# Mutating an antibody Fv against a RidA family protein

The starting design was an antibody Fv, a VH and a VL domain, modelled against a RidA family protein from the Bacteroidota/Chlorobiota group. All structures and binding effects here came from computation, and none was measured.

Target: MKKIITTEAPIPAGHYSQAICCQGLVFVAGQLPLDPSTGKMIEGDVEAQVRQTIQNVESILLASNSGLDHVLKSTIYIPDISYWPEVNRVYGECFGDHKPARAVIPCGPLHYGAALEMEVIAREAIE

Starting design: VH: DVQLQESGPSLVKPSQTLSLTCSVTGDSADSPYWSWIRKFPGNRLEYMGYVYGDEEHIYNPSLKSRISITRDTSKNQYYLDLNSVTTEDTATYYCANVNLKYWGQGTLVTVSA VL: DIVLTQSPATLSVTPGNSVSLSCRASQSVGLTLHWYQQKSHESPRLLIKFARLLESGIPSRFSGSGSGTDFTLSINSVETEDFGMYFCQQAEEEPYTFGGGTKLEIK

Backbone model:
Amino acid sequence: MKKIITTEAPIPAGHYSQAICCQGLVFVAGQLPLDPSTGKMIEGDVEAQVRQTIQNVESILLASNSGLDHVLKSTIYIPDISYWPEVNRVYGECFGDHKPARAVIPCGPLHYGAALEMEVIAREAIE
Amino acid sequence: DVQLQESGPSLVKPSQTLSLTCSVTGDSADSPYWSWIRKFPGNRLEYMGYVYGDEEHIYNPSLKSRISITRDTSKNQYYLDLNSVTTEDTATYYCANVNLKYWGQGTLVTVSA
Amino acid sequence: DIVLTQSPATLSVTPGNSVSLSCRASQSVGLTLHWYQQKSHESPRLLIKFARLLESGIPSRFSGSGSGTDFTLSINSVETEDFGMYFCQQAEEEPYTFGGGTKLEIK
């Protein structure tokens, strides 16, 4: 079991790891649209928040010898269902031809008033 | 976005403590994620360490007995203290955010008798 | 500590030509290798993160490749503004370390 830390994603502010790797799988903690350079919630619309969140996920995956194209399952939490069309569009742009198993879950308010939180399970790259 | 500025003495005597301040302004000036890097004569860079969260820190082991990185959140200032300096500590000192996207302009510190 | 060895130490090039700069790590760093440019009298500037990802605002003539221990920064059609120092940096294992740099200069 390997704990992942990278300064290219927001450093955890609580009792959790950015990701845990075990048996060729990568379990990425829920990511918020925080700027990894400052640790602060970005100022931006839903699209900007989706892109930042996926960038944070991508950085953690890269530090885990993985990548967006190796994501098996993605789970997206949105506090307002009206965000769905834009979240779906931007997510599709970021993942391109790769289509992970996905759930989008309406939830209550997220930390910092975020428009989304995202967690993924990915595989490590095959050598 | 964020602007960083180093300040402190340009000359320090051997065996003294080098003390530098990083003043942060701009939108995310109260960020908890700051680091110090130095550039020696001859262009060698050294990542000295960083602070994050509630005074948590990671220091380069080669410096860990001599280095302290602290902050004053009321002033948006971050501090480097390097104890017991020698001439080998002569360098340009930079403060930066932890992922090295934003850098100060650097301040040359010379250690000499 | 992970040692990063950059080669060549100095690379002379005529503007318009393409160059490649090498960084070799003493042990695997996976993809966690970043590239910086530092021009005279300026602070370092992030160019490439995770060996291959171009930072926002960096010209597309810059690219990176490699993984594990061998990494390359490529500049296609060097422009006069590209001359300066180039450093690789690993962030796989603390303490994070830098390579010794490659000076890119006009031929």

Numbering is sequential along each chain. Binder residues carry VH or VL, and unprefixed residues belong to the target.

VH sat across two target loops, one bearing T7 and I11 and the other running from S37 to K40. VL lay against E8 and the helix bearing S59, L62 and A63, and formed a salt bridge with K2. At each step, a script mutated the best design so far, the incumbent.

## Step 1: VH Y33P and VL Y96F

According to the prediction, VH Y33P with VL Y96F made the binder worse at holding the target. In CDR-H1, the tyrosine had hydrogen-bonded to the I11 backbone and packed against I11, T38 and G39. Proline kept only the I11 packing, and nearby VH S31 lost hold of T38. VL F96 in CDR-L3 still met T7, so a reshaped CDR-H1 was a plausible cause.

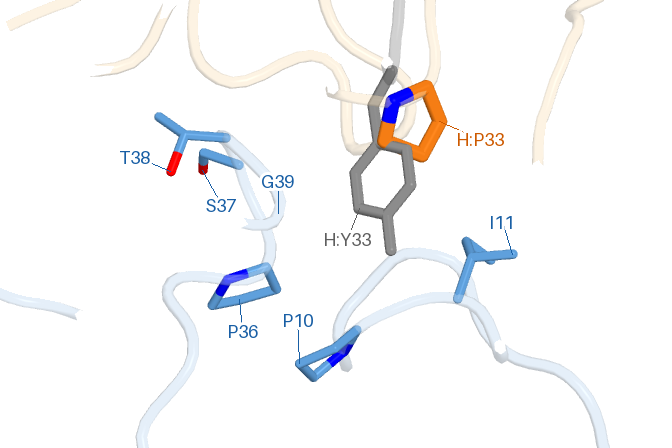
VH Y33P beside target I11, T38 and G39, with the old side chain gray, the new one orange and target residues blue. Only one of the repeated predictions is pictured each time, with dashes for its possible hydrogen bonds; the text goes by what most predictions agree on, which may be fewer bonds.

## Step 2: VH V98T, VH N99D and VL L53I

The variant with VH V98T, VH N99D and VL L53I showed greatly reduced predicted binding. In CDR-H3, threonine kept valine's contact with T7 but lost I11. Aspartate preserved asparagine's hydrogen bond to S37, yet lost T7 and put a negative charge near E8, where repulsion was likely. In CDR-L2, isoleucine only grazed L62, on which leucine had rested.

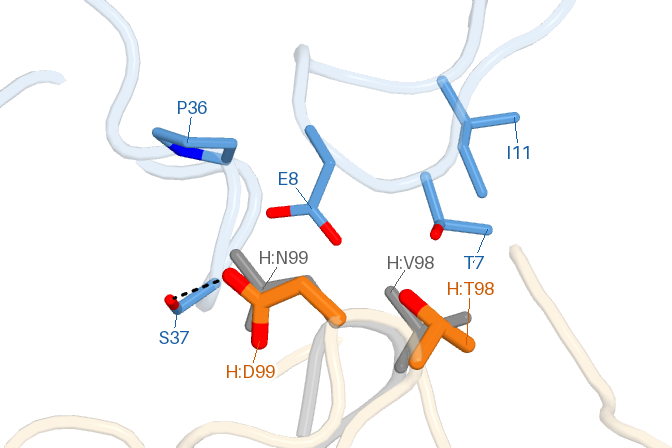
VH N99D and VH V98T near target T7, E8, I11 and S37.

## Step 3: VH D30K, VH Y50G, VH V98L and VL L31F

With VH D30K, VH Y50G, VH V98L and VL L31F, the modelled interaction was about as strong as before. Reversing the charge in CDR-H1 removed the K40 salt bridge, glycine gave up a faint CDR-H2 touch on I11, and VH L98 kept T7 but not I11. In CDR-L1, the larger VL F31 settled against L62 and N65, perhaps offsetting those losses.

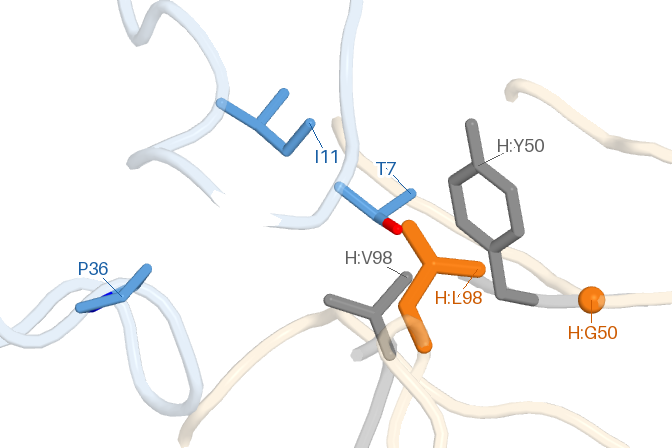
VH V98L and VH Y50G near target T7, I11 and P36.

## Step 4: VH D30S, VH P32M and VH N99T

Scored against the incumbent, the variant with VH D30S, VH P32M and VH N99T was predicted to bind far worse. It had no reliable placement on the target, so no new contacts could be read. The old residues had paired with K40, brushed T38 and hydrogen-bonded to S37, respectively. Losing proline may have loosened CDR-H1, but the effects could not be separated.

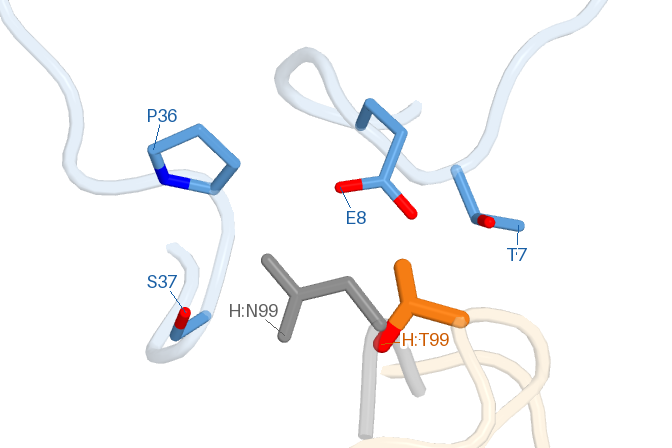
VH N99T near target T7, E8 and S37.

## Step 5: VH S31L and VL L31Y

Set against the incumbent, the variant with VH S31L and VL L31Y was essentially indistinguishable in predicted binding. Leucine traded serine's hydrogen bond to the T38 backbone for packing against T38 and K40, while VH Y33 lost much of its hold. VL Y31 reached L62 and N65, as phenylalanine had, again without a net gain.

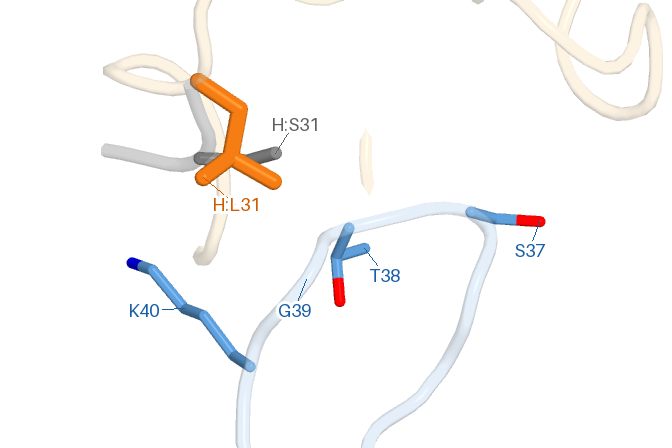
VH S31L beside target T38 and K40.

## Step 6: VH Y33N, VL E92D and VL E94L

The prediction left the binder no better or worse at holding the target after VH Y33N, VL E92D and VL E94L. The small asparagine gave up tyrosine's contacts and only brushed G39. In CDR-L3, the shorter aspartate lost the K2 salt bridge, and VL position 94 stayed clear of the target. The contacts did not explain why these losses cost so little.

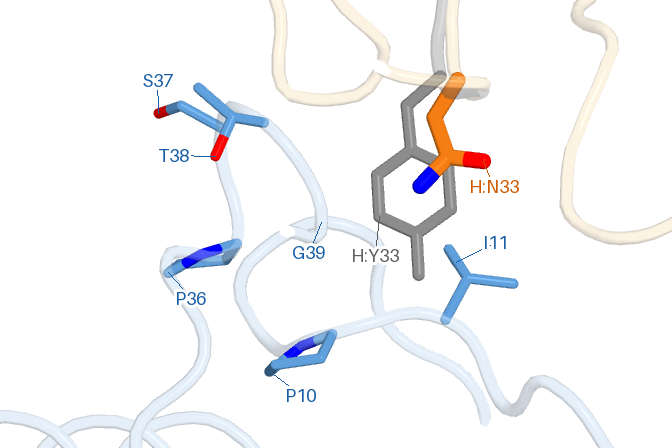
VH Y33N near target I11, T38 and G39.

## Step 7: VH Y52F and VL L53I

The variant with VH Y52F and VL L53I showed roughly unchanged predicted binding. Phenylalanine in CDR-H2 packed against I11 as tyrosine had, suggesting that the hydroxyl was dispensable. Isoleucine again only skimmed L62. Its tolerance here pointed to the CDR-H3 mutations as the likelier trouble in step 2.

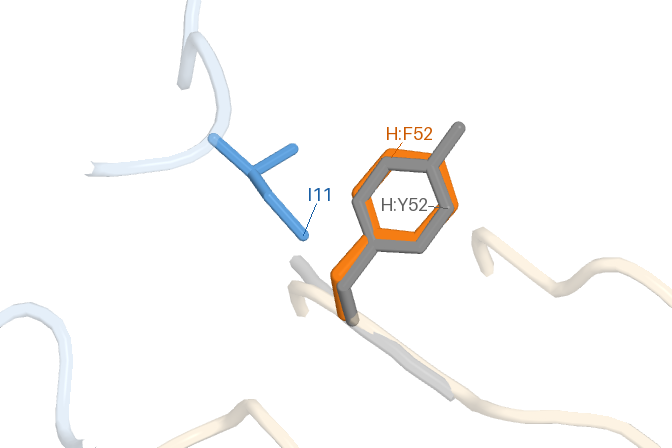
VH Y52F beside target I11.

## Step 8: VH Y33N, VH Y52F, VH N99R and VH K101S

Due to VH Y33N, VH Y52F, VH N99R and VH K101S together, the predicted interaction was severely undermined. No dependable pose emerged. The first two mutations had been tolerated in other combinations, which cast suspicion on CDR-H3. Arginine may have been too bulky for asparagine's place between T7 and S37, though replacing VH K101, which had grazed S37, could also have mattered.

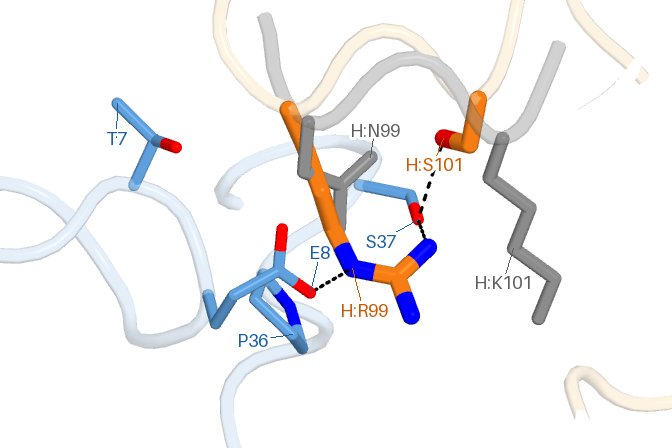
VH N99R and VH K101S near target T7, E8 and S37.

## Step 9: VL H34Q and VL F50T

The variant with VL H34Q and VL F50T was judged far worse than the incumbent in computed binding. The histidine in CDR-L1 had rested against E8, while the phenylalanine in CDR-L2 had spanned E8, S59, L62 and A63. The variant could not be placed with confidence. A small threonine probably could not cover the ring's surface, although the histidine's share was unknown.

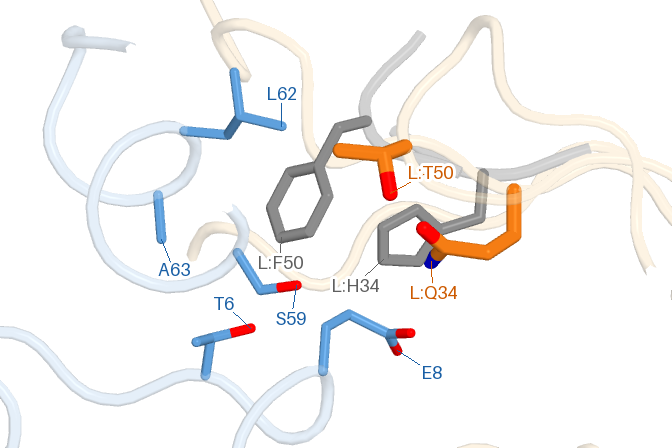
VL F50T and VL H34Q near target E8, S59, L62 and A63.

## Step 10: VH S28H, VH D30T, VH V98P and VH Y102L

With VH S28H, VH D30T, VH V98P and VH Y102L, predicted binding was inferior to the incumbent's. In CDR-H1, histidine loosened serine's packing on T38, and threonine dropped the K40 salt bridge. In CDR-H3, proline gained a backbone hydrogen bond to T7 but lost I11, and leucine retained little of tyrosine's contact with S37. The thinner grip along S37 to K40 may have outweighed the new bond.

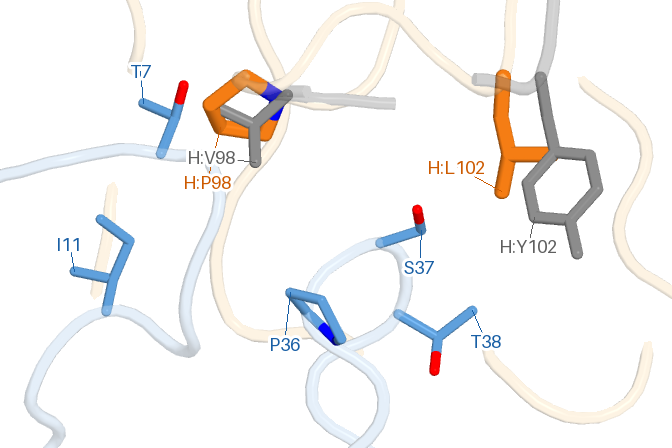
VH V98P and VH Y102L near target T7, I11, S37 and T38.

## Step 11: VH Y52F and VL E92A

According to the prediction, VH Y52F with VL E92A left the binder holding the target about equally well. The ring still met I11, while alanine abolished the K2 salt bridge. As in step 6, that bridge seemed to contribute little, as is common for charge pairs that compete with water.

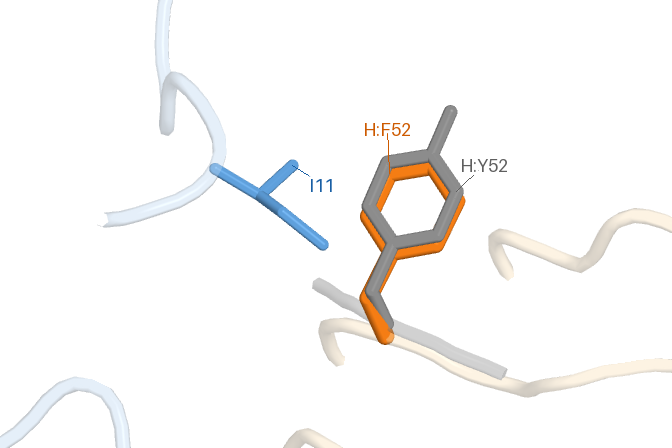
VH Y52F next to target I11.

## Step 12: VH Y50D and VL T32V

The variant with VH Y50D and VL T32V showed reduced predicted binding. Aspartate lost tyrosine's faint contact with I11. In CDR-L1, valine brushed L62 and A63, hardly more than threonine's touch on A63. Other contacts with I11, T7 and K2 disappeared. Since glycine had been tolerated at VH position 50, the added charge seemed a likelier problem than the missing ring, though valine was not ruled out.

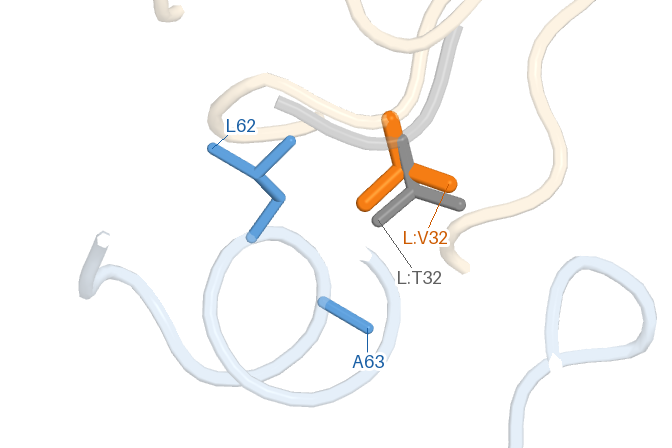
VL T32V beside target L62 and A63.

## Step 13: VH Y33N and VL T32N

Due to VH Y33N and VL T32N, the modelled interaction was reinforced, and this variant became the incumbent. VH N33 only grazed I11, and VH N97 let go of S37. VL N32, however, packed against A63 and hydrogen-bonded to its backbone. Asparagine's amide reaches farther than threonine's hydroxyl, and valine has no such donor. That bond was the likeliest source of the gain, although it was never tested alone.

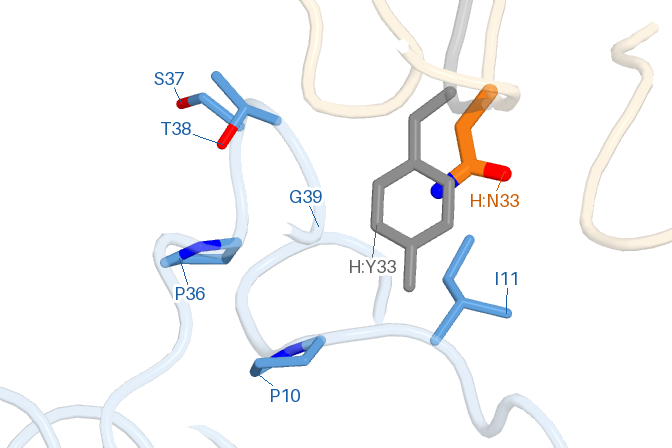
VH Y33N near target I11, S37 and T38.

## Step 14: VL L53K and VL E92D

Scored against the new incumbent, the variant with VL L53K and VL E92D was judged about equivalent in predicted binding. Lysine exchanged leucine's packing on L62 for a salt bridge with E58 on the same helix, while aspartate lost the bridge to K2. Either the changes cancelled or both were small. Neither was kept.

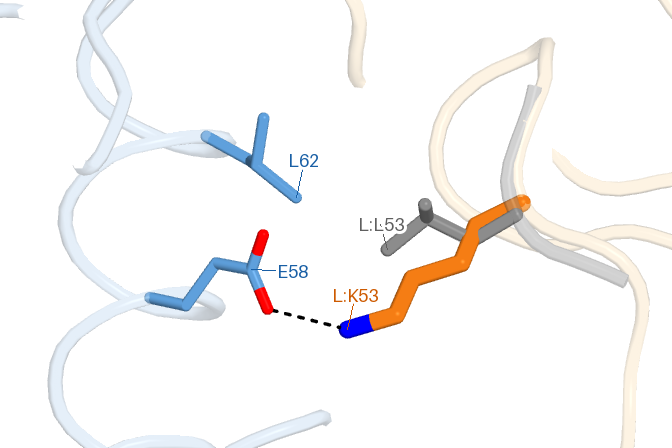
VL L53K beside target E58 and L62.

## Step 15: VH E56G, VL V29I and VL L53K

Set against the incumbent, the variant with VH E56G, VL V29I and VL L53K was superior in predicted binding and replaced it. Lysine again paired with E58, this time with VL E92 retained. VH position 56 in CDR-H2 and VL position 29 in CDR-L1 made no steady target contact before or after. They may have adjusted loop shape or overall charge, so lysine could not take sole credit.

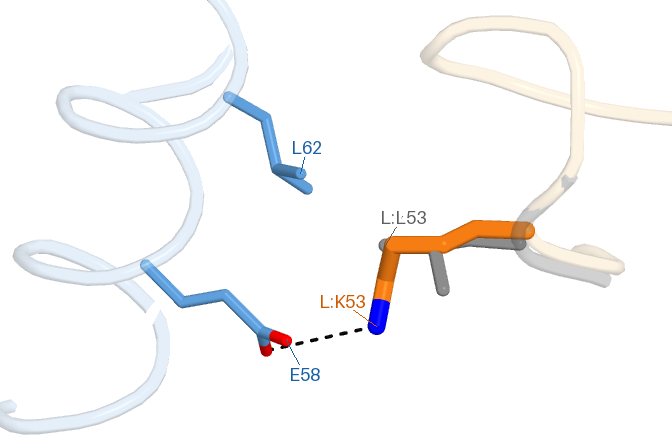
VL L53K near target E58 and L62.

## Step 16: VH W34L, VH N99T, VL R52Y and VL E94L

The prediction had the binder holding the target better after VH W34L, VH N99T, VL R52Y and VL E94L, and all four were carried forward. VH T99 kept the S37 hydrogen bond and shifted its packing to E8. In CDR-L2, tyrosine lay against L62, where arginine had made no steady contact. Both leucines stayed off the target, like their predecessors.

VH N33 gained a backbone-to-backbone hydrogen bond with S37, and framework residue VL K49 met E8. Meanwhile, CDR-H1 lost the K40 salt bridge and some of its hold on T38. VH N99T had also appeared in step 4, so that collapse probably reflected its companions or the earlier background.

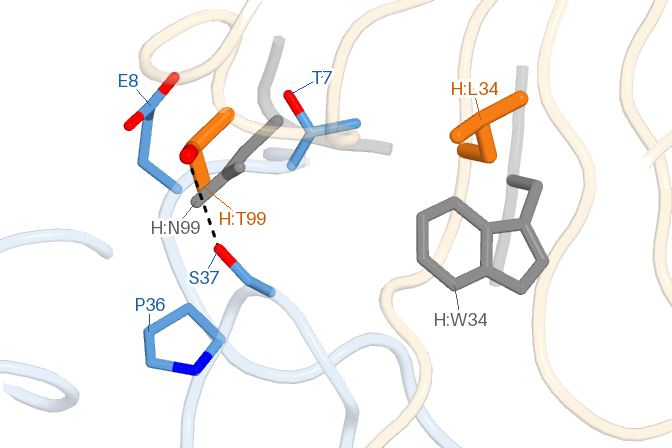
VH N99T and VH W34L with target T7, E8 and S37.

## Step 17: VH Y52F, VL F50I and VL Y96M

The variant with VH Y52F, VL F50I and VL Y96M showed sharply reduced predicted binding. Its position on the target was uncertain. VH Y52F had been tolerated before, leaving the rings lost from VL as the main suspects: one had covered E8 and the helix, the other T7. Both replacements of VL F50 accompanied a collapse, suggesting a need for its flat surface, though neither was isolated.

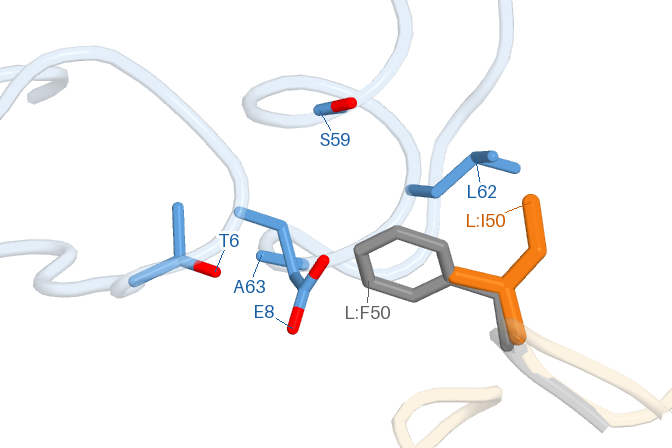
VL F50I, with the variant laid onto the earlier design's pose, near target E8, S59, L62 and A63.

## The final design and what the target wants

The best design came from step 16, with a confidently modelled interface and far better predicted binding than the start. It carried Y33N, W34L, E56G and N99T in VH, and V29I, T32N, R52Y, L53K and E94L in VL.

Final design: VH: DVQLQESGPSLVKPSQTLSLTCSVTGDSADSPNLSWIRKFPGNRLEYMGYVYGDEGHIYNPSLKSRISITRDTSKNQYYLDLNSVTTEDTATYYCANVTLKYWGQGTLVTVSA VL: DIVLTQSPATLSVTPGNSVSLSCRASQSIGLNLHWYQQKSHESPRLLIKFAYKLESGIPSRFSGSGSGTDFTLSINSVETEDFGMYFCQQAEELPYTFGGGTKLEIK

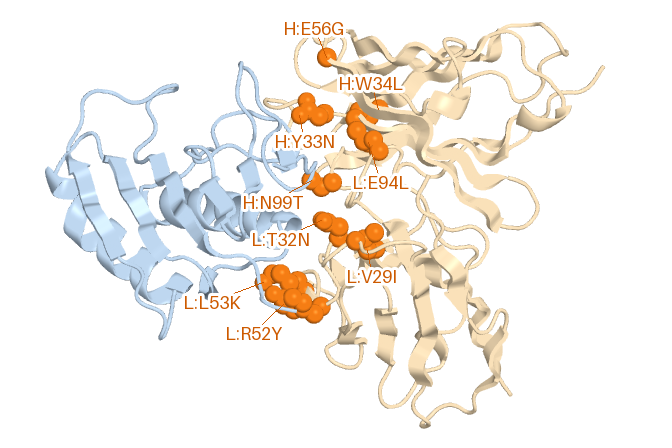
The whole final complex, with the target pale blue, the binder pale orange and side chains that differ from the start as orange spheres.

Along the target helix, the predictions favored phenylalanine at VL 50 over E8, S59, L62 and A63, and tyrosine at VL 52 against L62. They also favored asparagine at VL 32 to bond with the A63 backbone, and lysine at VL 53 facing E58. Each gain came from combined mutations, so these individual roles remain inferences.

On the target loops, they favored a small, neutral hydrogen-bonding residue at VH 99 for S37, supported by asparagines at VH 33 and VH 97. T7 and I11 suited valine at VH 98 and rings at VH 52 and VL 96, while VL K49 complemented E8. The salt bridges to K2 and K40 appeared expendable.

The changes to avoid, judging by the predictions, were a charged side chain at VH 99, aspartate at VH 50, moving prolines into or out of CDR-H1, and above all giving up the ring at VL 50.